Reading a nanobody interface on a Campylobacter DUF493 protein

A proline in a loop of the target, a DUF493 domain-containing protein from Campylobacter, lies among several side chains of the starting nanobody. The site also includes phenylalanines, a leucine and a loop of charged residues.

Target sequence: MANICDLNGKPDIKYPIFWEYKVIFDASEDANAKISQIVKDREHKVKFSKFSKDEKYASYDVSVLVFSEEERLEIFSALKHSAKYVL

Starting nanobody: QVQLQESGGGLVQAGGSLRLSCAASGTIREILGTGWYRQAPGKEREFVATIDSRGYINYADSVKGRFTISRDNAKNTVYLQMNSLKPEDTAVYYCAVVAILRGEGDTPYTYWGQGTQVTVSS

This is the structural model for those sequences.
């Protein structure tokens, strides 16, 4: 596994980058609509991954072109507020 | 291969304006996004303004209302109009381009310019 942390343990992420979020919604939710409201017109891709075993949850891979740590974390926070889980 | 040419930097008095350009050339199939970043002496590089292929624009809080990013897709060129310049805007400004190349599939690559100096005197 590649170590991208600097000497102080902070992630050493080089922007701009496509960042991948893995998000989990209740299977009954319109996840694409909720994700679209958060990522807006940014360059992005949303891919359904799988249902949970009991089919209560659906997971999605959301790839977004981000240009700063502030942007990456803003999107993470918005996804976390909207989704059941963000991994 | 992609080459980036930044231009438009220089010395200007506080309150003045400069227009930076970032022209991309080479074996480009598609530009996915362009960002302006800046780095002042002794500071970390920070994002300034970004525009992607879908037209999404973002500005750092410190430049909102003073700087405007725009692009000319026919020339593969992105501009940064910098108005109401302040001494704290003094930095080397870099453009970064995220592009997909001809013959390279859909893998995006990031390219950086060599930088252009902007100096704002009081």
């Amino acid at each position: 596994m590649a170590n991208i942390c600097d000497l102080n343990g902070k992630p050493d992420i080089k922007y701009p980058i496509f960042w991948e979020y893995k998000v989990i919604f209740d299977a009954s939710e319109d996840a694409n609509a909720k994700i679209s409201q958060i990522v807006k017109d940014r360059e992005h891709k949303v891919k359904f991954s799988k249902f949970s075993k009991d089919e209560k949850y659906a997971s999605y891979d959301v790839s977004v072109l981000v240009f700063s740590e502030e942007e990456r974390l803003e999107i993470f926070s918005a996804l976390k507020h909207s989704a059941k889980y963000v991994l | 291969q992609v080459q980036l040419q930044e231009s438009g930097g220089g010395l200007v008095q506080a309150g003045g304006s400069l227009r930076l350009s970032c022209a991309a050339s080479g074996t480009i199939r598609e530009i996915l996004g362009t960002g302006w970043y800046r780095q002042a002496p002794g500071k970390e590089r920070e994002f300034v303004a970004t525009i992607d292929s879908r037209g999404y624009i973002n500005y750092a809080d410190s430049v909102k209302g003073r700087f405007t990013i725009s692009r000319d897709n026919a020339k593969n060129t992105v501009y940064l109009q910098m108005n109401s310049l302040k001494p704290e805007d003094t930095a080397v400004y870099y453009c970064a381009v995220v592009a997909i190349l001809r013959g390279e599939g859909d893998t995006p690559y990031t390219y950086w310019g060599q930088g252009t100096q902007v100096t704002v005197s009081s």

Residues are numbered sequentially along each chain, without an antibody numbering scheme. All structures and outcomes here are computed rather than measured, with each substitution judged by how a prediction rates the interface. Each step alters the working design, the best nanobody so far, and is compared with it.

1. What does G33V do in CDR1? Prediction: The effect is strongly negative. Gly33 only grazes the target's Leu65 and Phe67, and with valine the complex cannot be modelled reliably. A branched side chain may not fit this gap, or the loop may need a backbone shape that valine resists. Gly33 stays.

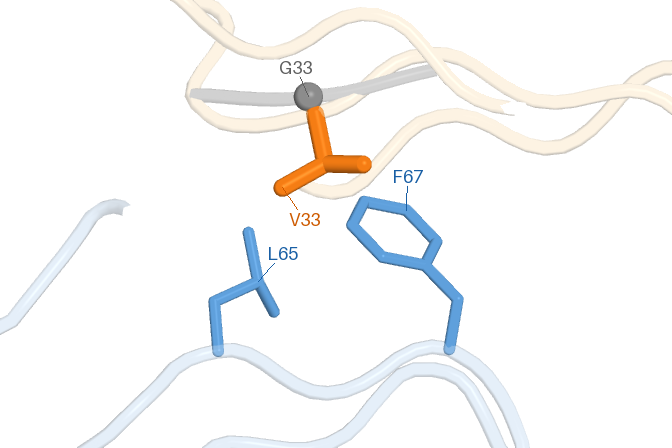
G33V near the target's Leu65 and Phe67, with the old side chain gray, the new one orange and target residues blue. These views use one predicted model apiece and draw its polar contacts as dashes; the text goes by what most predictions agree on, which may be fewer bonds.

2. How does T50I in CDR2 fare? Prediction: It is computed to be unfavorable. Isoleucine rests against the target's Phe67, as threonine does. The nanobody's Phe47 also reaches that ring, and its Arg54 gains a salt bridge to the target's Glu43. These added contacts do not explain the decline. Thr50 stays.

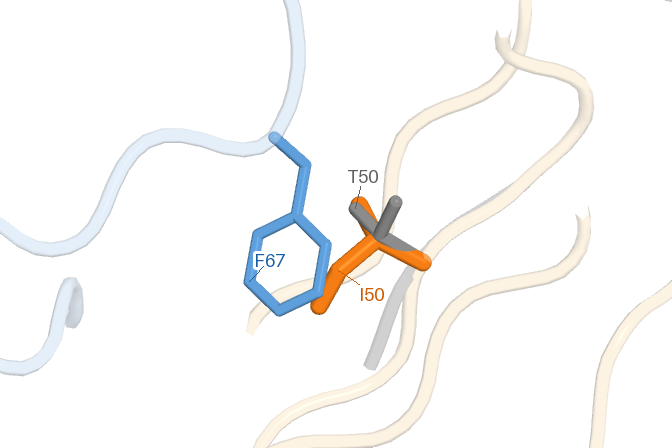
T50I beside the target's Phe67.

3. What follows from T110A in CDR3? Prediction: The effect is negative and large. Thr110 is one of the side chains surrounding the target's Pro16, and the alanine variant has no dependable binding pose. Shortening the side chain probably opens a gap beside the proline ring. The substitution is dropped.

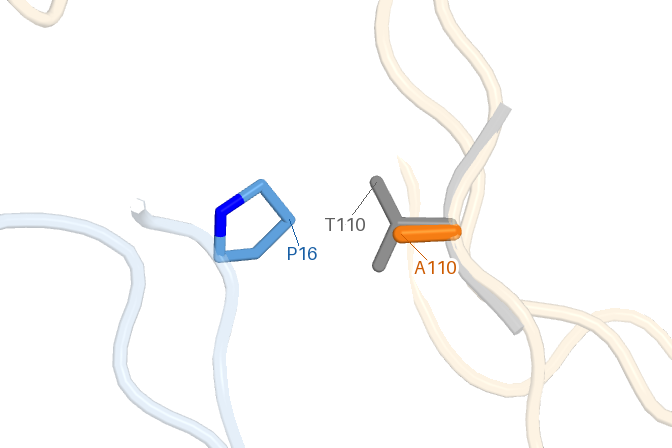
T110A beside the target's Pro16.

4. What is the effect of Y56Q in CDR2? Prediction: It is computed to be very unfavorable. Tyr56 lies against the target's Asp41 and Arg42 and hydrogen-bonds to the arginine. With glutamine, the nanobody's placement becomes uncertain. An amide can form hydrogen bonds too, so the broad aromatic face seems the likelier loss. Tyr56 stays.

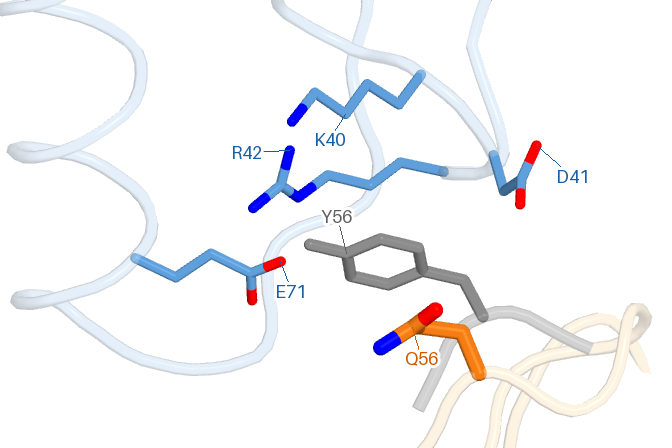
Y56Q with the target's Lys40, Asp41, Arg42 and Glu71.

5. What does Y56D do at the same position? Prediction: The effect is strongly negative, and no reliable complex emerges. Aspartate could in principle pair with the target's Arg42, but it is too small to replace the ring's packing and may be repelled by the target's Asp41. The working design is unchanged.

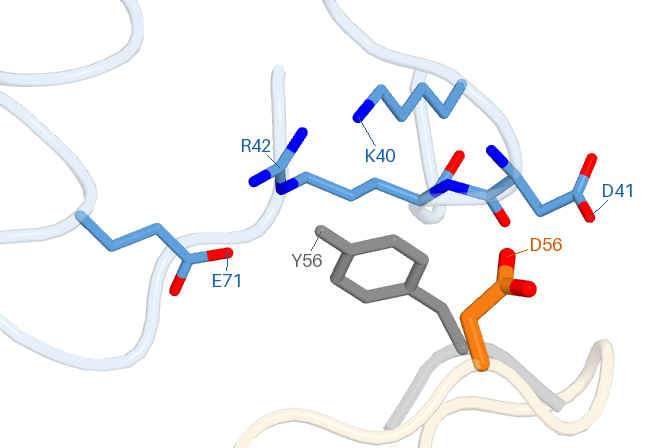
Y56D with the target's Lys40, Asp41, Arg42 and Glu71.

6. How does L32E in CDR1 fare? Prediction: It is computed to be highly unfavorable. Leu32 sits against the target's Phe18 and Glu43, whereas the glutamate variant cannot be placed with confidence. A carboxylate is probably a poor neighbor for both a nonpolar ring and another acid. Leu32 stays.

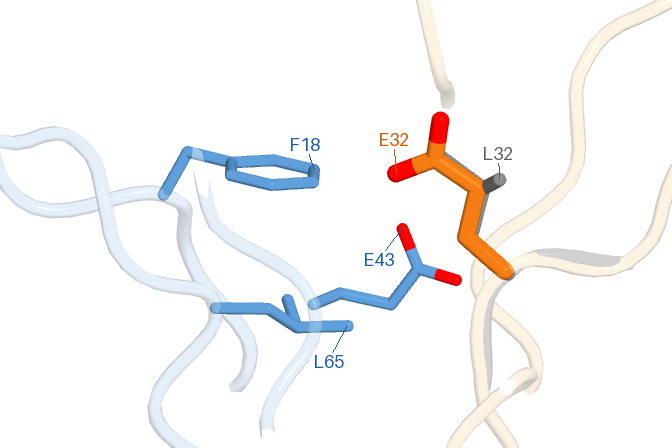
L32E with the target's Phe18, Glu43 and Leu65.

7. What follows from T50M in CDR2? Prediction: The effect is positive. Methionine keeps the contact with the target's Phe67, and the nanobody's Phe47 joins it. Isoleucine produces these contacts too, so neither they nor hydrophobicity alone account for the gain. A flexible, unbranched chain may simply fit the ring better. Met50 enters the working design.

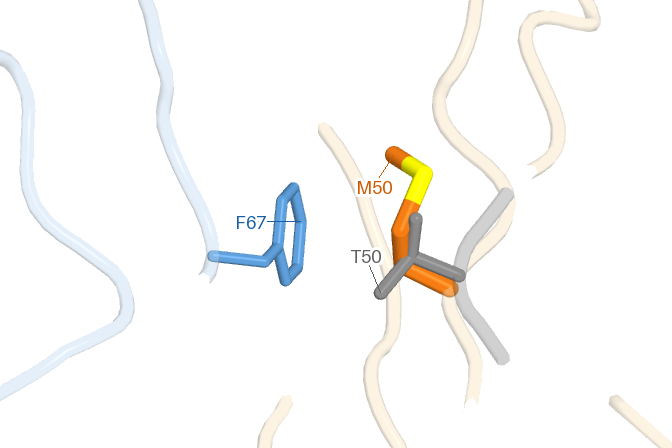
T50M beside the target's Phe67.

8. What is the effect of Y56E in CDR2? Prediction: It is computed to be very unfavorable. Tyrosine's contacts with the target's Asp41 and Arg42 give way to an uncertain pose. Glutamate reaches farther than aspartate yet also fails, as does neutral glutamine, which points to the missing ring more than to charge. Tyr56 stays.

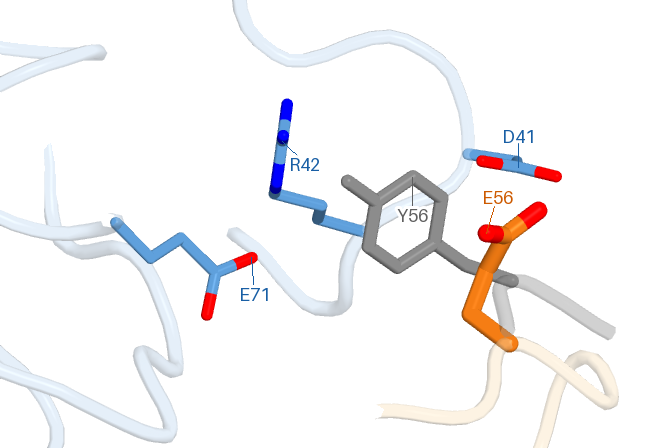
Y56E with the target's Asp41, Arg42 and Glu71.

9. What does D52L do in CDR2? Prediction: The effect is negative. Asp52 touches the target's Glu43 and hydrogen-bonds to its backbone. Leucine instead leans on the target's Arg42 and Phe67 and cannot make that bond. Nearby, the nanobody's Ser53 and Arg54 lose contacts with Glu43, and its Tyr56 leaves the target's Asp41. Nonpolar packing seems a poor trade for a polar group here. Asp52 stays.

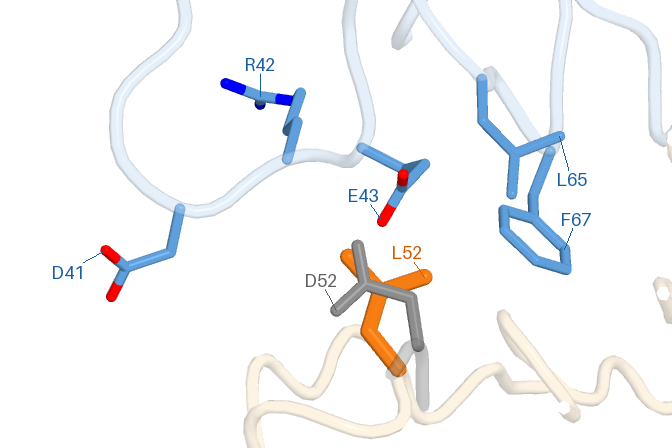
D52L with the target's Asp41, Arg42, Glu43, Leu65 and Phe67.

10. How does D52Q fare at the same position? Prediction: It is computed to be favorable. Glutamine keeps the backbone hydrogen bond to the target's Glu43, adds one to the backbone of Leu65, and nestles against Arg42, Leu65 and Phe67. The nanobody's Tyr56 reaches the target's Lys40, while its Arg54 no longer rests on Glu43. A neutral amide probably helps by preserving hydrogen bonding without bringing negative charge to an acidic loop. Gln52 is carried forward.

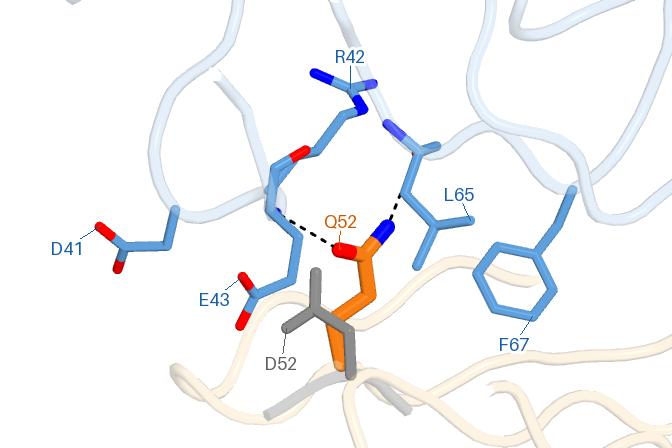
D52Q with the target's Asp41, Arg42, Glu43, Leu65 and Phe67.

11. What follows from V98M in CDR3? Prediction: The effect is negative and large. Val98 fits against the target's Pro16 and Leu65, and methionine leaves the binding arrangement unresolved. Both side chains are nonpolar, so the longer one may just be too much for the space. Val98 stays.

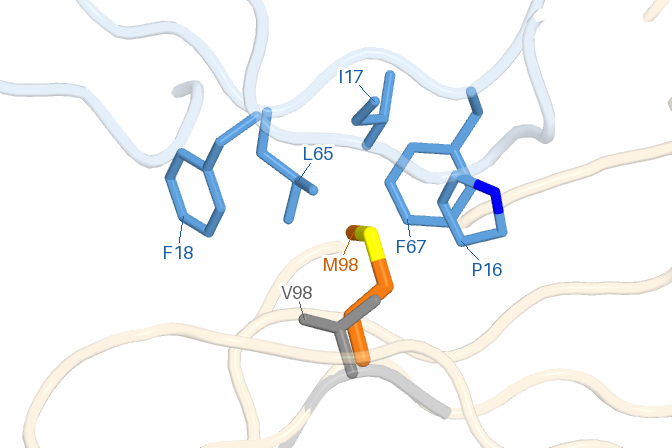
V98M with the target's Pro16, Ile17, Phe18, Leu65 and Phe67.

12. What is the effect of G35L in CDR1? Prediction: It is computed to be highly unfavorable. Gly35 makes only faint contact with the target's Phe67, and the leucine variant yields no trustworthy pose. The room left by glycine may be what lets the target's ring approach. The substitution is dropped.

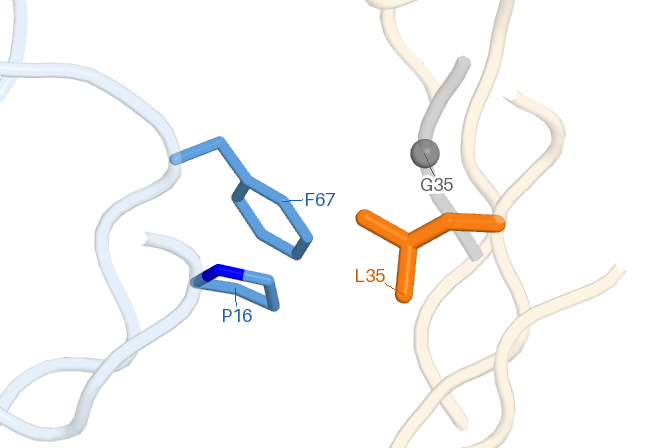
G35L with the target's Pro16 and Phe67.

13. What does G33P do in CDR1? Prediction: The effect is negative. Where glycine only brushes the target's Leu65 and Phe67, proline presses on both and on Glu43. The nanobody's Asp106 gains a salt bridge to the target's Lys45, and its Glu30 is no longer close to the like-charged Glu43. However, neighboring Leu32 loses its hold on the target's Phe18 and Glu43. As with valine, a side chain here may disturb the loop's fit. Gly33 stays.

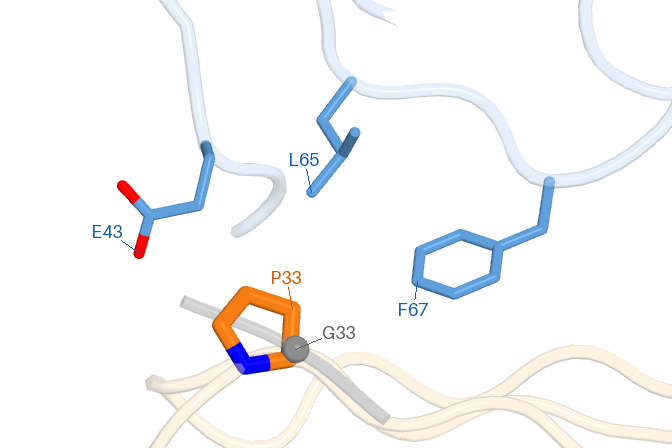
G33P with the target's Glu43, Leu65 and Phe67.

14. How does R54D in CDR2 fare? Prediction: It is computed to be very unfavorable. In the working design Arg54 rests on the target's Asp41, whereas aspartate puts a negative charge near the target's Glu43. The nanobody shifts, with its Tyr37 leaving the target's Phe67 and its Tyr56 leaving Lys40. Repulsion from the acidic loop is a likely cause. Arg54 stays.

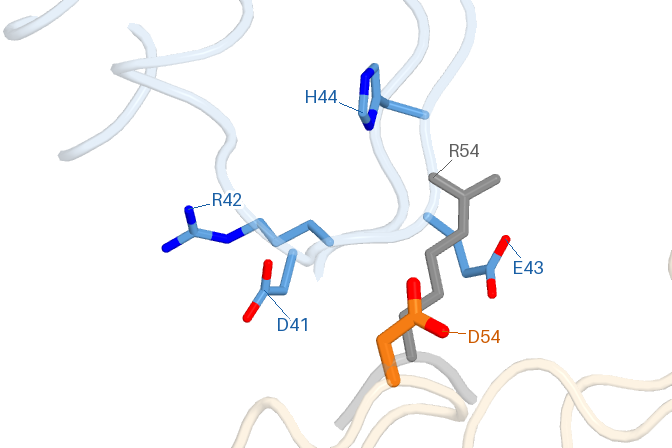
R54D with the target's Asp41, Arg42, Glu43 and His44.

15. What follows from Q52N in CDR2? Prediction: The effect is about neutral. The shorter asparagine gives up glutamine's packing and its backbone bonds to the target's Glu43 and Leu65, bonding to the backbone of Asp41 instead. The nanobody's Arg54 forms a salt bridge with Asp41 and its Tyr37 reaches the target's Tyr15, while its Tyr56 leaves Lys40. An uncharged amide seems to matter more than any particular partner. Gln52 stays.

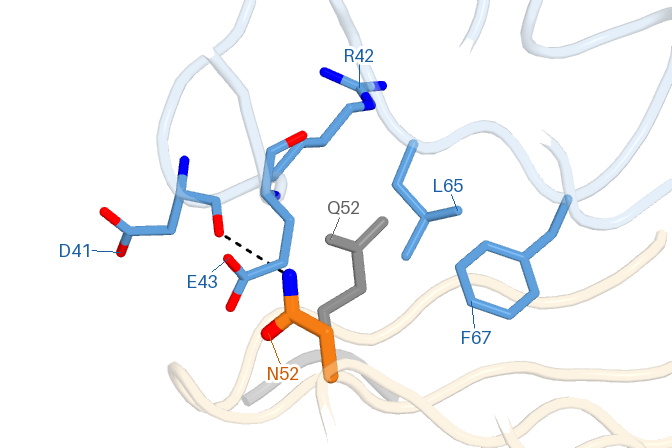
Q52N with the target's Asp41, Arg42, Glu43, Leu65 and Phe67.

16. What is the effect of N58R in CDR2? Prediction: It is computed to be favorable. Asn58 has no consistent contact with the target. Arginine extends to a target helix, forming salt bridges with Glu70 and Glu74 and lying along Glu71. These attractions apparently outweigh the nearby positive charge of the target's Arg42. Arg58 joins the working design.

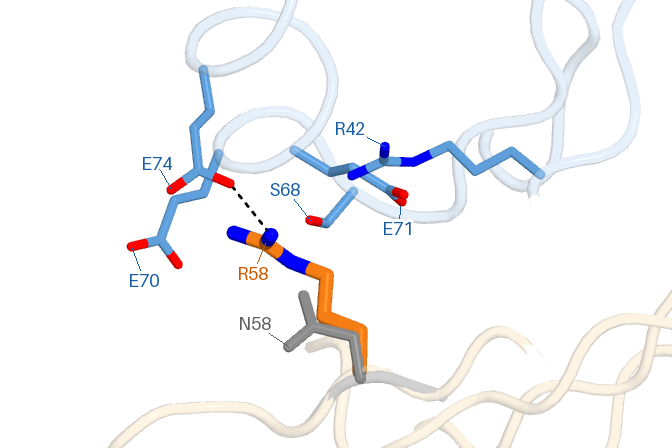
N58R with the target's Arg42, Ser68, Glu70, Glu71 and Glu74.

17. What does Y56F do in CDR2? Prediction: The effect is essentially nil. Phenylalanine loses the hydrogen bond to the target's Arg42 but still covers Lys40, Asp41 and Arg42. Set beside the glutamine, aspartate and glutamate variants, this suggests that the ring does the work and the hydroxyl is dispensable. With nothing gained, Tyr56 stays.

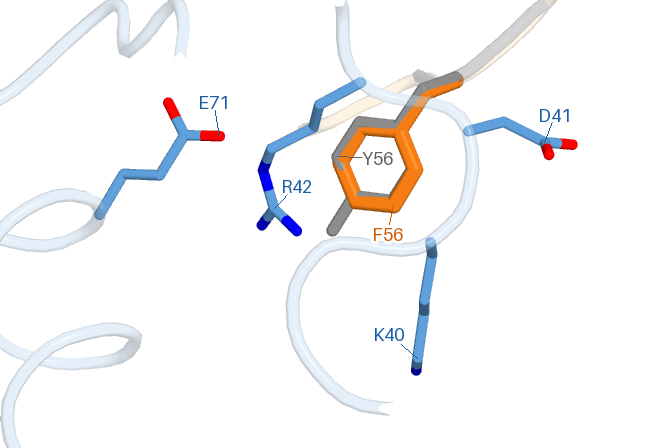
Y56F with the target's Lys40, Asp41, Arg42 and Glu71.

18. How does R58H in CDR2 fare? Prediction: The effect is strongly negative. Arginine's salt bridges to the target's Glu70 and Glu74 disappear, along with its packing on Glu71, and histidine only skims Glu74. Shorter and mostly uncharged at neutral pH, it probably lacks both the reach and the charge this helix favors. Arg58 stays.

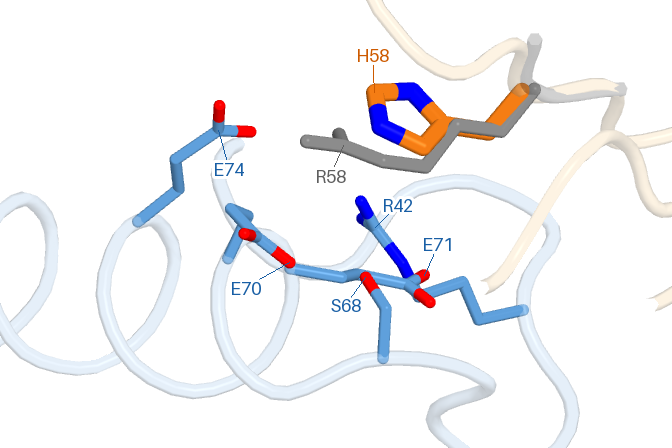
R58H with the target's Arg42, Ser68, Glu70, Glu71 and Glu74.

The best design overall carries T50M, D52Q and N58R. Its interface is modelled with confidence and is predicted to be far better than that of the starting nanobody.

Final nanobody: QVQLQESGGGLVQAGGSLRLSCAASGTIREILGTGWYRQAPGKEREFVAMIQSRGYIRYADSVKGRFTISRDNAKNTVYLQMNSLKPEDTAVYYCAVVAILRGEGDTPYTYWGQGTQVTVSS

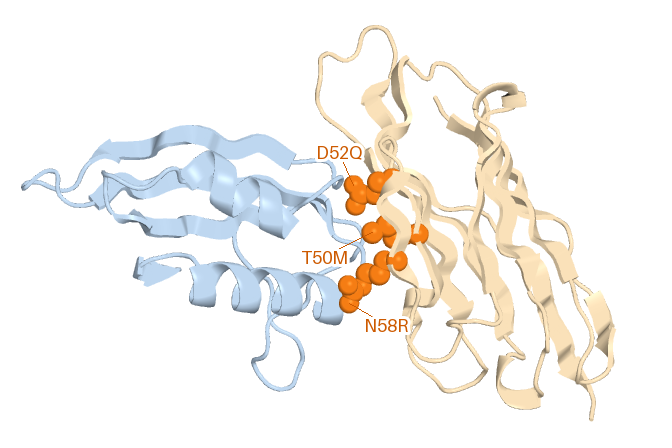
The whole final complex, with the target pale blue, the nanobody pale orange and the side chains that differ from the start shown as orange spheres.

The predictions favor a closely fitted nonpolar center. The target's Pro16 is surrounded by the nanobody's Tyr37, Ala96, Val98, Thr110 and Trp112, and the target's Phe18 meets the nanobody's Leu32 and Pro108. Of these, positions 32, 98 and 110 are tested, and the original side chain is preferred at each. Against the target's Phe67, the predictions favor methionine at nanobody position 50, with glycines left at 33 and 35.

Around that center, they favor CDR2 side chains matched to the target's charged surface: a neutral amide at 52, arginine over aspartate at 54, an aromatic ring at 56 across the Lys40 to Arg42 loop, and a long, positive arginine at 58 for Glu70 and Glu74. They argue against acids at nanobody positions 32, 54 and 56, added bulk at 33, 35 and 98, isoleucine at 50, leucine at 52, and shortening the side chain at 58 or 110.